Side-chain replacements in a nanobody modeled against a YbjN domain-containing protein

The target is a YbjN domain-containing protein from Actinomycetes, and the sequence used may be a single domain of it. The site lies mainly on beta strands, where nonpolar side chains sit among polar and charged ones, and extends to adjoining loops and a helical segment.

Target sequence: MATWADLKSYARSNYKISDEQQDLIKLVFETGNLRSQAVLLCHVTLADADEDWVQIESPFGELNSVNLVQALREVGNTLCGGVSVVGDMVTFRHAVPLLNLNINEFERPLALVTSTADRLEHLLTGADRY

Starting nanobody sequence: QVQLQESGGGLVQTGGSLRLSCKASGRTISDYAMAWSRQAPGKQREFVASINSDGLIRYYSGSVKGRFTVSRDNAKETVYLQMNDLKPEDSAVYYCAAARGGGGPPVLEYYDYWGRGTQVTVSS

Folding the sequences together gives this model.
């Protein structure tokens, strides 16, 4: 997998897509107990360089309803990814470069972002809204 | 609390260039991701470009990649959209948007503050 177009094609064949734009794919994963988790794949270009990346991002709560200190402590137990805030949304995210990307180098971080965001949402809010 | 005002729109011929500016007031934009969107008559508002708070990460819709460049000057509280090789399908009202946080993803729903827009018209 070497391009954003390749990744989009892979995602269409392998995941449930709830929305697709030219540089954004929204995935939905069933995470058990009638819960699901939305995950965003974002095409990112660094600083006008020719470096294309995919950012894997999943919101897990709202800024006013999430214990951020607890979230940061829980994220310390993950192999990759970090917590970010965009507007009022608290998200868990990780990015990988597309050049020479092997499928496991995409699928493993995707699985970790998905499961970590779902766990954070469940633990910190008790709701499945993301 | 952040107020945004776009400028620089106008009428231009196919193949021409324009530079849009978005001036922010009320708060500094150094903590804000900034985005550009556009809306043509009868169409949905669409993402054009975004830039994270320190300018290092930029997103472009595929329809503008290679032709448009987003940039920012935090000291002037301004974000820019340089539009080159303009096409009739680029005709729209262009809106500037801001969201507090560093990411700048191409998800317009994350952006809380919006400008009034500036018209860009590209003639054949």
């Amino acid at each position: 997998m070497a391009t954003w177009a390749d990744l989009k094609s892979y995602a269409r064949s392998n995941y449930k897509i709830s929305d697709e734009q030219q540089d954004l794919i929204k995935l939905v994963f069933e995470t058990g107990n009638l819960r699901s988790q939305a995950v965003l794949l974002c095409h990112v270009t660094l600083a006008d360089a020719d470096e294309d990346w995919v950012q894997i991002e999943s919101p897990f709560g709202e800024l006013n309803s999430v214990n951020l200190v607890q979230a940061l402590r829980e994220v310390g137990n993950t192999l990759c990814g970090g917590v970010s805030v965009v507007g009022d949304m608290v998200t868990f995210r990780h990015a990988v470069p597309l050049l020479n990307l092997n499928i496991n180098e995409f699928e493993r971080p995707l699985a970790l972002v998905t499961s970590t965001a779902d766990r954070l949402e469940h633990l910190l809010t008790g709701a499945d809204r993301y | 609390q952040v107020q945004l005002q776009e400028s620089g729109g106008g009428l231009v011929q196919t193949g021409g260039s324009l530079r849009l500016s978005c001036k922010a007031s009320g708060r500094t934009i150094s903590d804000y991701a900034m985005a550009w969107s556009r809306q043509a008559p009868g169409k949905q508002r669409e993402f054009v470009a975004s830039i994270n708070s320190d300018g290092l990460i930029r997103y472009y819709s595929g329809s503008v990649k290679g032709r448009f460049t987003v940039s920012r000057d935090n000291a002037k509280e301004t974000v820019y959209l340089q539009m080159n090789d303009l096409k009739p399908e680029d005709s729209a009202v262009y809106y500037c948007a801001a969201a507090r946080g560093g990411g700048g993803p191409p998800v317009l729903e994350y952006y809380d503050y919006w400008g009034r827009g500036t018209q860009v018209t590209v003639s054949s």

Residues are numbered sequentially along each chain, without an antibody numbering scheme. All structures are predicted, and every verdict on binding is computed from the modeled interface rather than measured.

In the starting model, Arg58 of the nanobody's CDR2 loop rests on target Ala47, while Tyr59 lies against target Val44 and hydrogen-bonds to Gln55. In the framework, the Gly62 backbone hydrogen-bonds to target Asp23, and Lys65 forms a salt bridge with target Asp52. In CDR3, Arg100 makes a backbone hydrogen bond with target Gly87, and Pro105, Pro106, Val107 and Tyr110 cover target Leu24, Leu40, Cys42 and Val86. Each mutant carries one nanobody replacement and is compared with the incumbent, the best design up to that point.

Mutant 1. Arg58Ser, in CDR2, leaves the calculated standing about level. Arginine rests against target Ala47, whereas the short serine only grazes Thr45 and Ala47. Neither the long side chain nor its positive charge appears to contribute much here, and the starting design remains the incumbent.

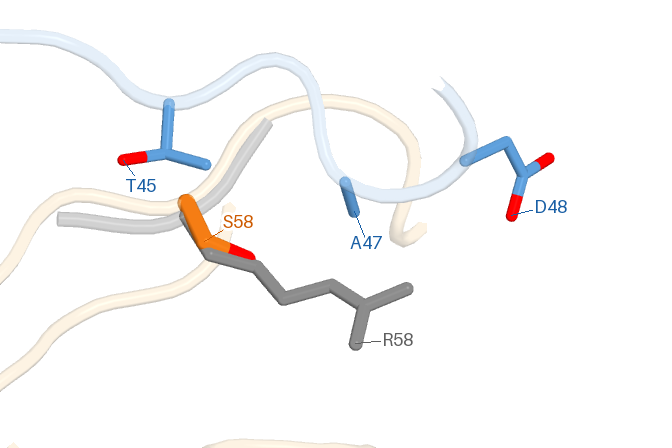
Arg58Ser near target Thr45, Ala47 and Asp48, with the old side chain in gray, the new one in orange and target residues in blue. The close-ups each come from a single predicted structure, whose polar contacts are dashed; only those that persist from model to model count as bonds in the text.

Mutant 2. Tyr110Gln, in CDR3, is disfavored by the calculation. The tyrosine ring covers target Leu40 and Val86, but with glutamine the complex cannot be modeled reliably. A flexible, polar amide is probably a poor substitute for a broad ring over these nonpolar side chains. Tyr110 stays.

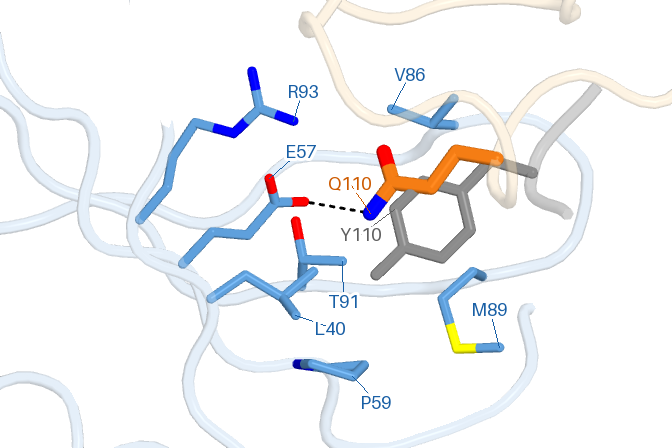
Tyr110Gln among target Leu40, Glu57, Val86 and Met89.

Mutant 3. Val107Ser, in CDR3, is disfavored. Valine makes a hydrophobic contact with target Leu24, and the serine mutant has no dependable placement on the target. The likely cost is the loss of nonpolar bulk against the leucine, which a small hydroxyl-bearing side chain cannot supply. Val107 is retained.

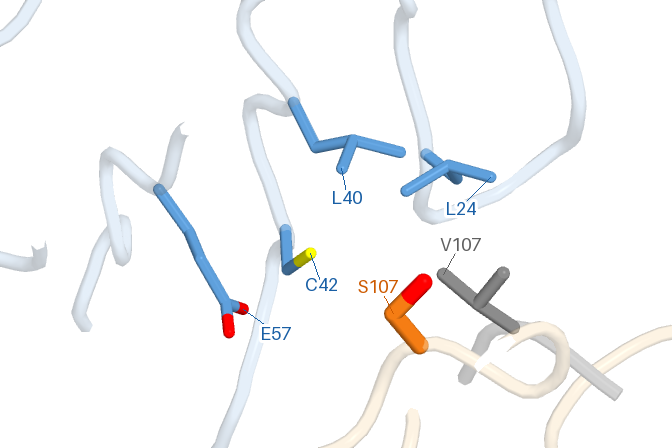
Val107Ser beside target Leu24, Leu40 and Cys42.

Mutant 4. Gly103Tyr, in CDR3, is neither favored nor disfavored. Glycine only brushes target Val86 and Arg93, while tyrosine spreads over Gln55, Ser84, Val86 and Arg93 and hydrogen-bonds to Glu57. The added contact brings no net benefit, perhaps because it is offset by constraining a glycine-rich loop. The replacement is not carried forward.

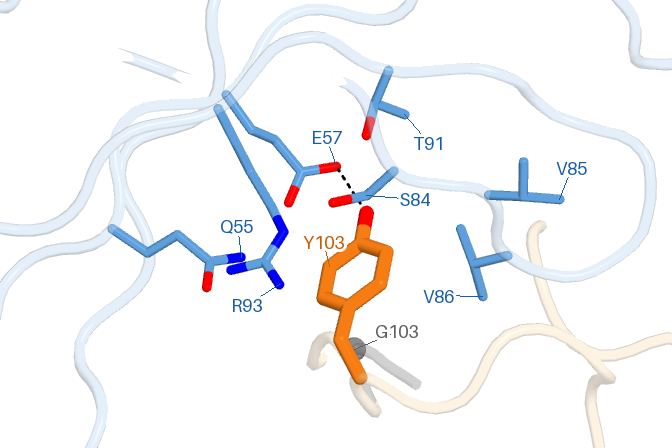
Gly103Tyr with target Gln55, Glu57, Ser84, Val86 and Arg93.

Mutant 5. Ile57Val, in CDR2, makes no appreciable difference to the calculation. Isoleucine has only a glancing contact with target Val44, and valine, shorter by a carbon, has no persistent contact with the target. There seems to be little to lose in this arrangement, and the incumbent stands.

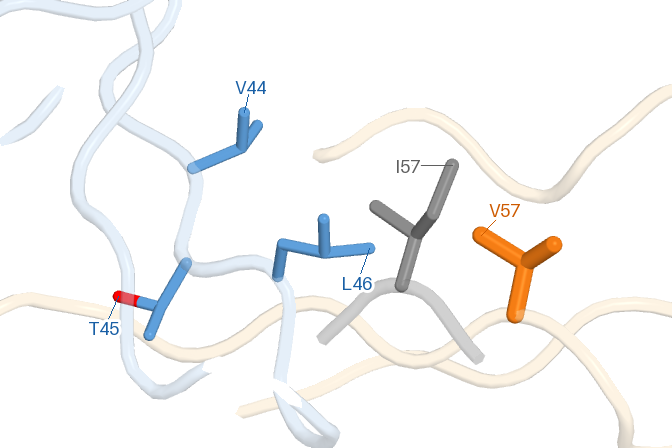
Ile57Val near target Val44, Thr45 and Leu46.

Mutant 6. Tyr59Asp, in CDR2, is strongly disfavored. Tyrosine lies against target Val44 and hydrogen-bonds to Gln55, whereas the aspartate mutant yields no trustworthy arrangement of the complex. A carboxylate is costly to strip of water and would plausibly be unwelcome beside a valine. This mutant alone cannot separate the arrival of the charge from the loss of the ring, and it is discarded.

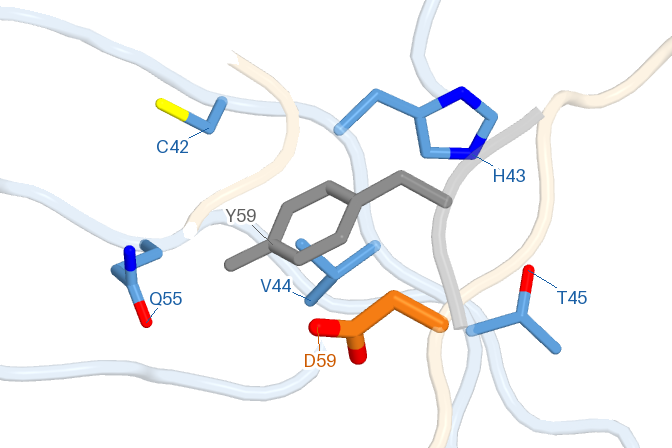
Tyr59Asp alongside target His43, Val44, Thr45 and Gln55.

Mutant 7. Tyr110Ile, in CDR3, is disfavored by the calculation. Isoleucine is hydrophobic, yet when it replaces the ring over target Leu40 and Val86, the nanobody's position becomes uncertain. Taken with the glutamine result, this suggests that nonpolar character is not enough and that the reach, flat shape or hydroxyl of tyrosine matters. Tyr110 is again kept.

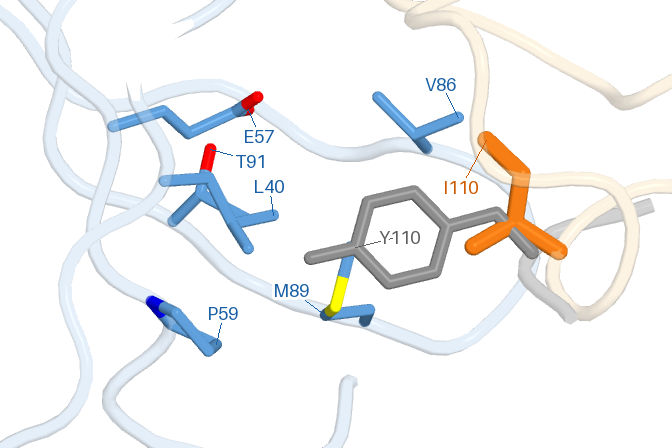
Tyr110Ile among target Leu40, Glu57, Val86 and Met89.

Mutant 8. Pro105Ala, in CDR3, is favored. Proline sits against target Val86, while alanine only skims Gln55 and Arg93, so the direct contacts do not explain the gain. One possibility is that removing the first of two consecutive prolines lets the loop settle more comfortably on the target. This mutant becomes the incumbent.

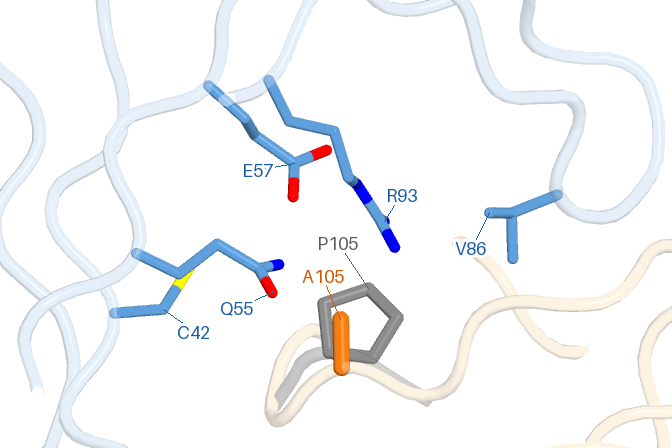
Pro105Ala near target Gln55, Val86 and Arg93.

Mutant 9. Ala99Val, in CDR3, is favored by the calculation. Alanine scarcely reaches target Val86 and Gly87, whereas the branched valine fits against Val86. Nanobody Gly102 also gains a backbone hydrogen bond with target Val85, and nanobody Asp112 no longer sits close to the like-charged target Asp88. The added nonpolar bulk appears to seat the loop better, although the shares of these effects cannot be separated. Val99 joins Ala105 in the new incumbent.

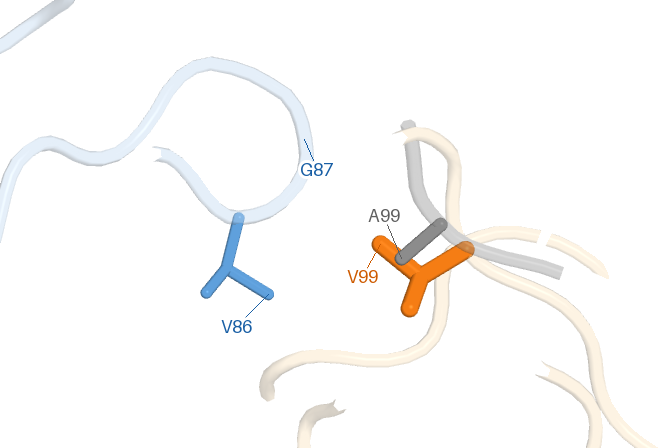
Ala99Val beside target Val86 and Gly87.

Mutant 10. Arg100His, in CDR3, leaves the prediction essentially unchanged. Both residues hydrogen-bond through their backbone to that of target Gly87. Because this bond does not use the side chain, arginine's length and charge appear dispensable. The incumbent keeps Arg100.

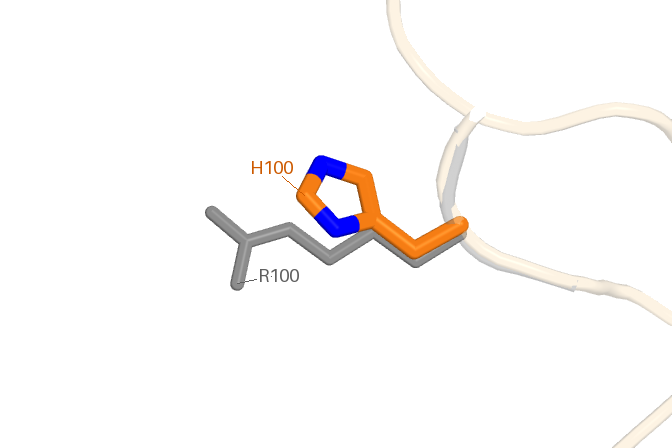
Arg100His, with no target residue close enough to be drawn.

Mutant 11. Thr28Ser, in CDR1, is neutral in the calculation. Neither threonine nor serine stays in contact with the target, so removing a methyl group here would be expected to matter little. The replacement is not adopted.

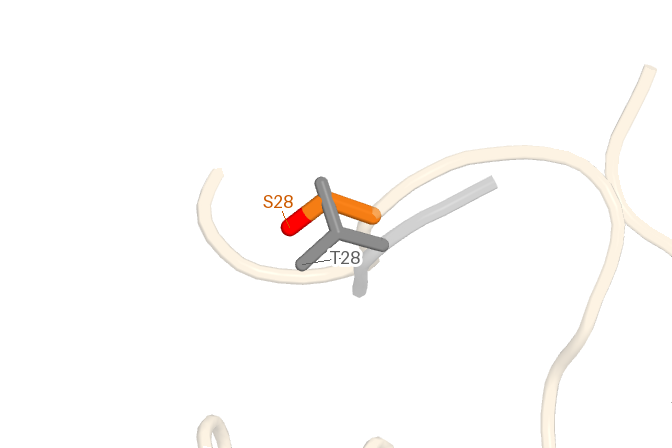
Thr28Ser, shown without target residues because none lies near enough.

Mutant 12. Arg100Gln, in CDR3, comes out about even with the incumbent. The main-chain hydrogen bond to target Gly87 persists with this uncharged amide. As with histidine, the position seems to serve through its backbone, and the incumbent is unchanged.

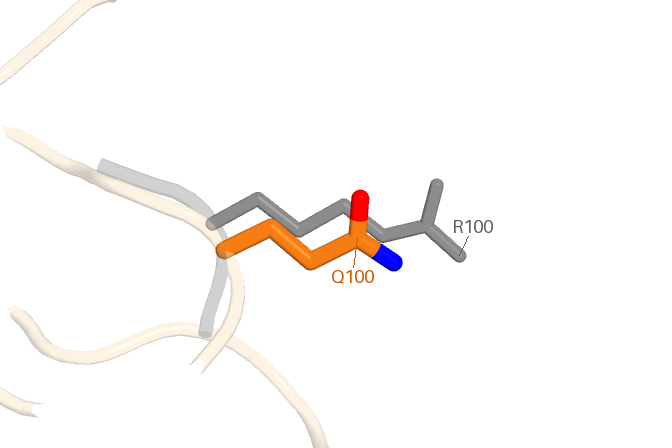
Arg100Gln, with no target residue within drawing range.

Mutant 13. Gly102Phe, in CDR3, is disfavored by a wide margin. The glycine backbone hydrogen-bonds to that of target Val85, but phenylalanine loses this bond and keeps only a faint contact with the same residue. Having no side chain probably allows the close approach or backbone angles that the bond requires. Gly102 is retained.

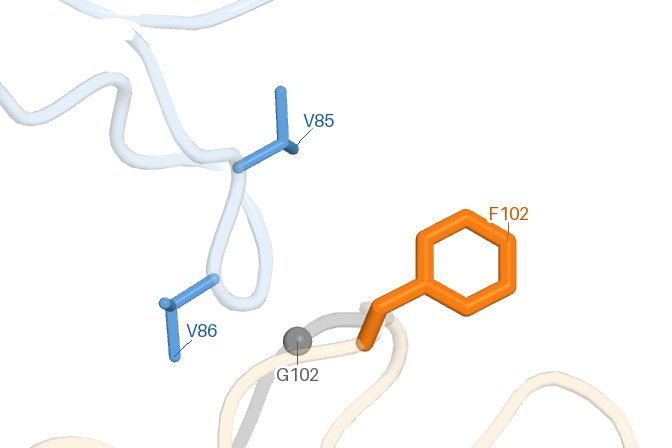
Gly102Phe next to target Val85 and Val86.

Mutant 14. Gly104Phe, in CDR3, is disfavored. Glycine lightly touches target Arg93, while phenylalanine lies against Gln55. The new contact does not account for the decline, which may reflect reduced loop flexibility or a poor match between a nonpolar ring and polar neighbors. The mutant is set aside.

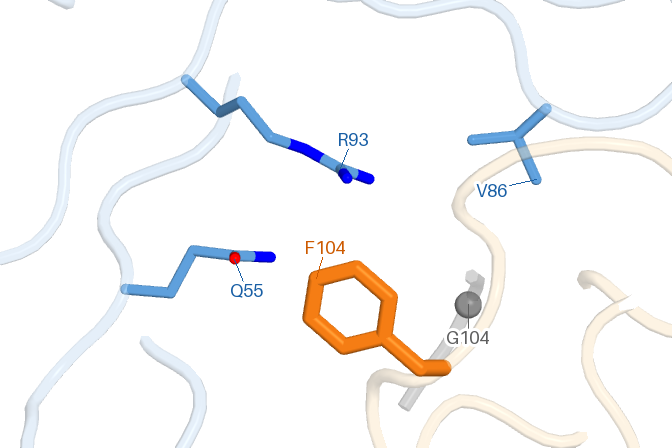
Gly104Phe near target Gln55, Val86 and Arg93.

Mutant 15. Gly103Tyr, now made in the CDR3 that carries Val99 and Ala105, is disfavored by the calculation. In this incumbent the glycine backbone hydrogen-bonds to target Arg93. Tyrosine gives up that bond while contacting Val44, Gln55 and Arg93 and hydrogen-bonding to Glu57, and nanobody Lys65 loses its contact with target Thr45. The same replacement is neutral in the starting design, where glycine lacks the Arg93 bond, so the altered loop may simply have more to lose. Gly103 stays.

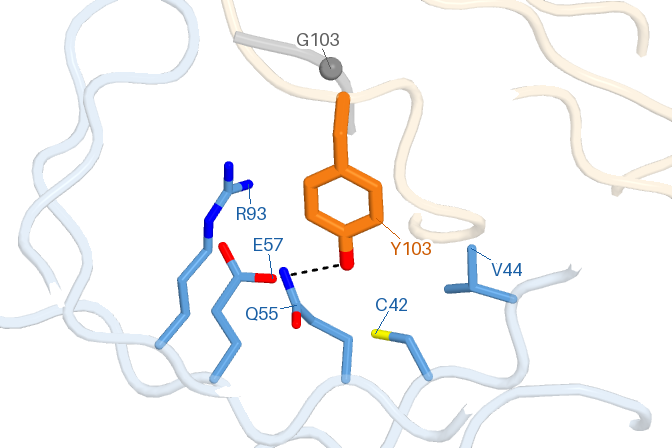
Gly103Tyr with target Val44, Gln55, Glu57 and Arg93.

Mutant 16. Tyr59Gly, in CDR2, is favored. In the incumbent, tyrosine lies against target Val44 and Leu46, whereas glycine only brushes His43 and Val44. Nanobody Leu56 and Arg58 gain backbone hydrogen bonds with target Ala47 and Thr45, respectively, and Ile57 now rests on Val44, although Lys65 loses its contact with Thr45. Removing the ring apparently lets CDR2 pair with the target's backbone. The aspartate result may therefore reflect charge more than loss of the ring, though it comes from a different background. Gly59 enters the incumbent.

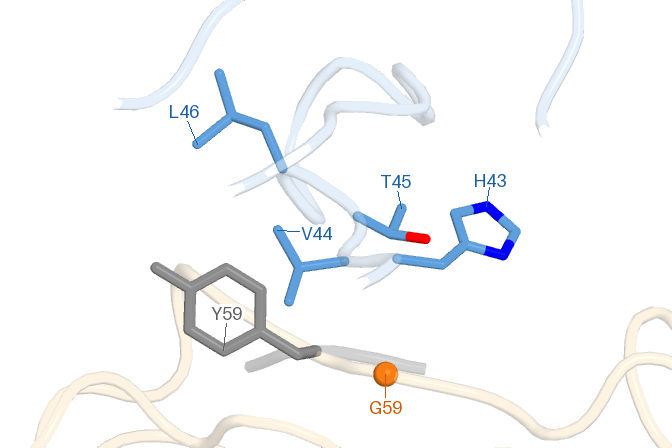
Tyr59Gly alongside target His43, Val44, Thr45 and Leu46.

Mutant 17. Val107Ala, in CDR3, is disfavored by the calculation. Valine here fits against target Leu24 and Leu40, and alanine hardly reaches either. Nanobody Tyr110 gains contact with Leu40, but this does not compensate. Together with the serine result, this suggests that the position needs nonpolar bulk beyond a methyl group. Val107 is kept.

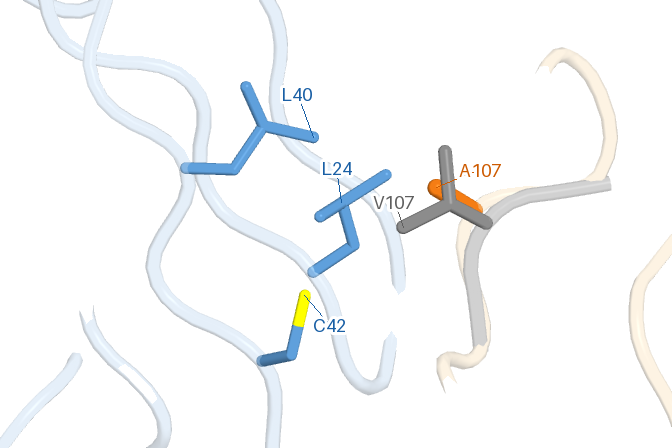
Val107Ala beside target Leu24, Leu40 and Cys42.

The best design overall is mutant 16, which combines Tyr59Gly, Ala99Val and Pro105Ala. The calculation strongly favors it over the starting design, and its interface is predicted with confidence.

Final nanobody sequence: QVQLQESGGGLVQTGGSLRLSCKASGRTISDYAMAWSRQAPGKQREFVASINSDGLIRGYSGSVKGRFTVSRDNAKETVYLQMNDLKPEDSAVYYCAAVRGGGGAPVLEYYDYWGRGTQVTVSS

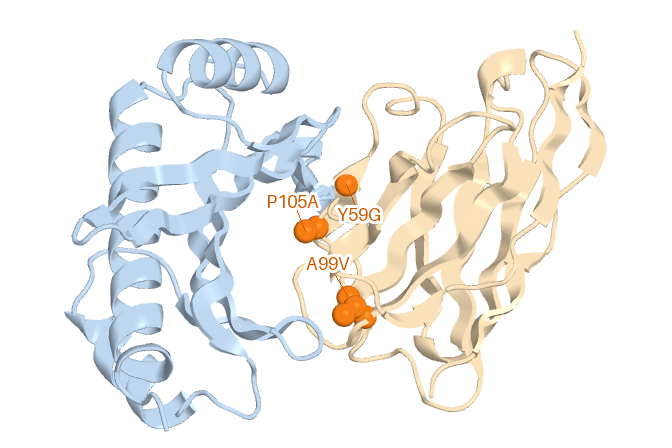
The whole final complex, with the target in pale blue, the nanobody in pale orange and the side chains that differ from the start as orange spheres.

Against this target, the predictions favor a binder that combines close backbone pairing with well-fitted nonpolar contacts. In CDR3, they favor valine at 99 against target Val86, valine at 107 against Leu24 and Leu40, and tyrosine at 110, which in the final model covers Val86, Met89 and Glu57 and hydrogen-bonds to the glutamate. They prefer glycine at 102, whose backbone pairs with target Val85, and alanine over proline at 105. Position 100 pairs with target Gly87 equally well as arginine, histidine or glutamine.

In CDR2, the predictions favor glycine at 59, with the backbones of Leu56 and Arg58 bonded to target Ala47 and Thr45 and with Ile57 against Val44. The final model also places nanobody Pro106 against target Asp23 and Cys42, hydrogen-bonds framework Ser61, Gly62 and Ser63 to target Gln22 and Gly62 to Asp23, and keeps the salt bridge from Lys65 to target Asp52. None of these last positions is varied, so their side-chain needs remain untested.

The predictions argue against aspartate at 59, serine or alanine at 107, and glutamine or isoleucine at 110. They also argue against aromatic rings in place of the glycines at 102 to 104, where added bulk is at best neutral even when it enlarges the contact surface.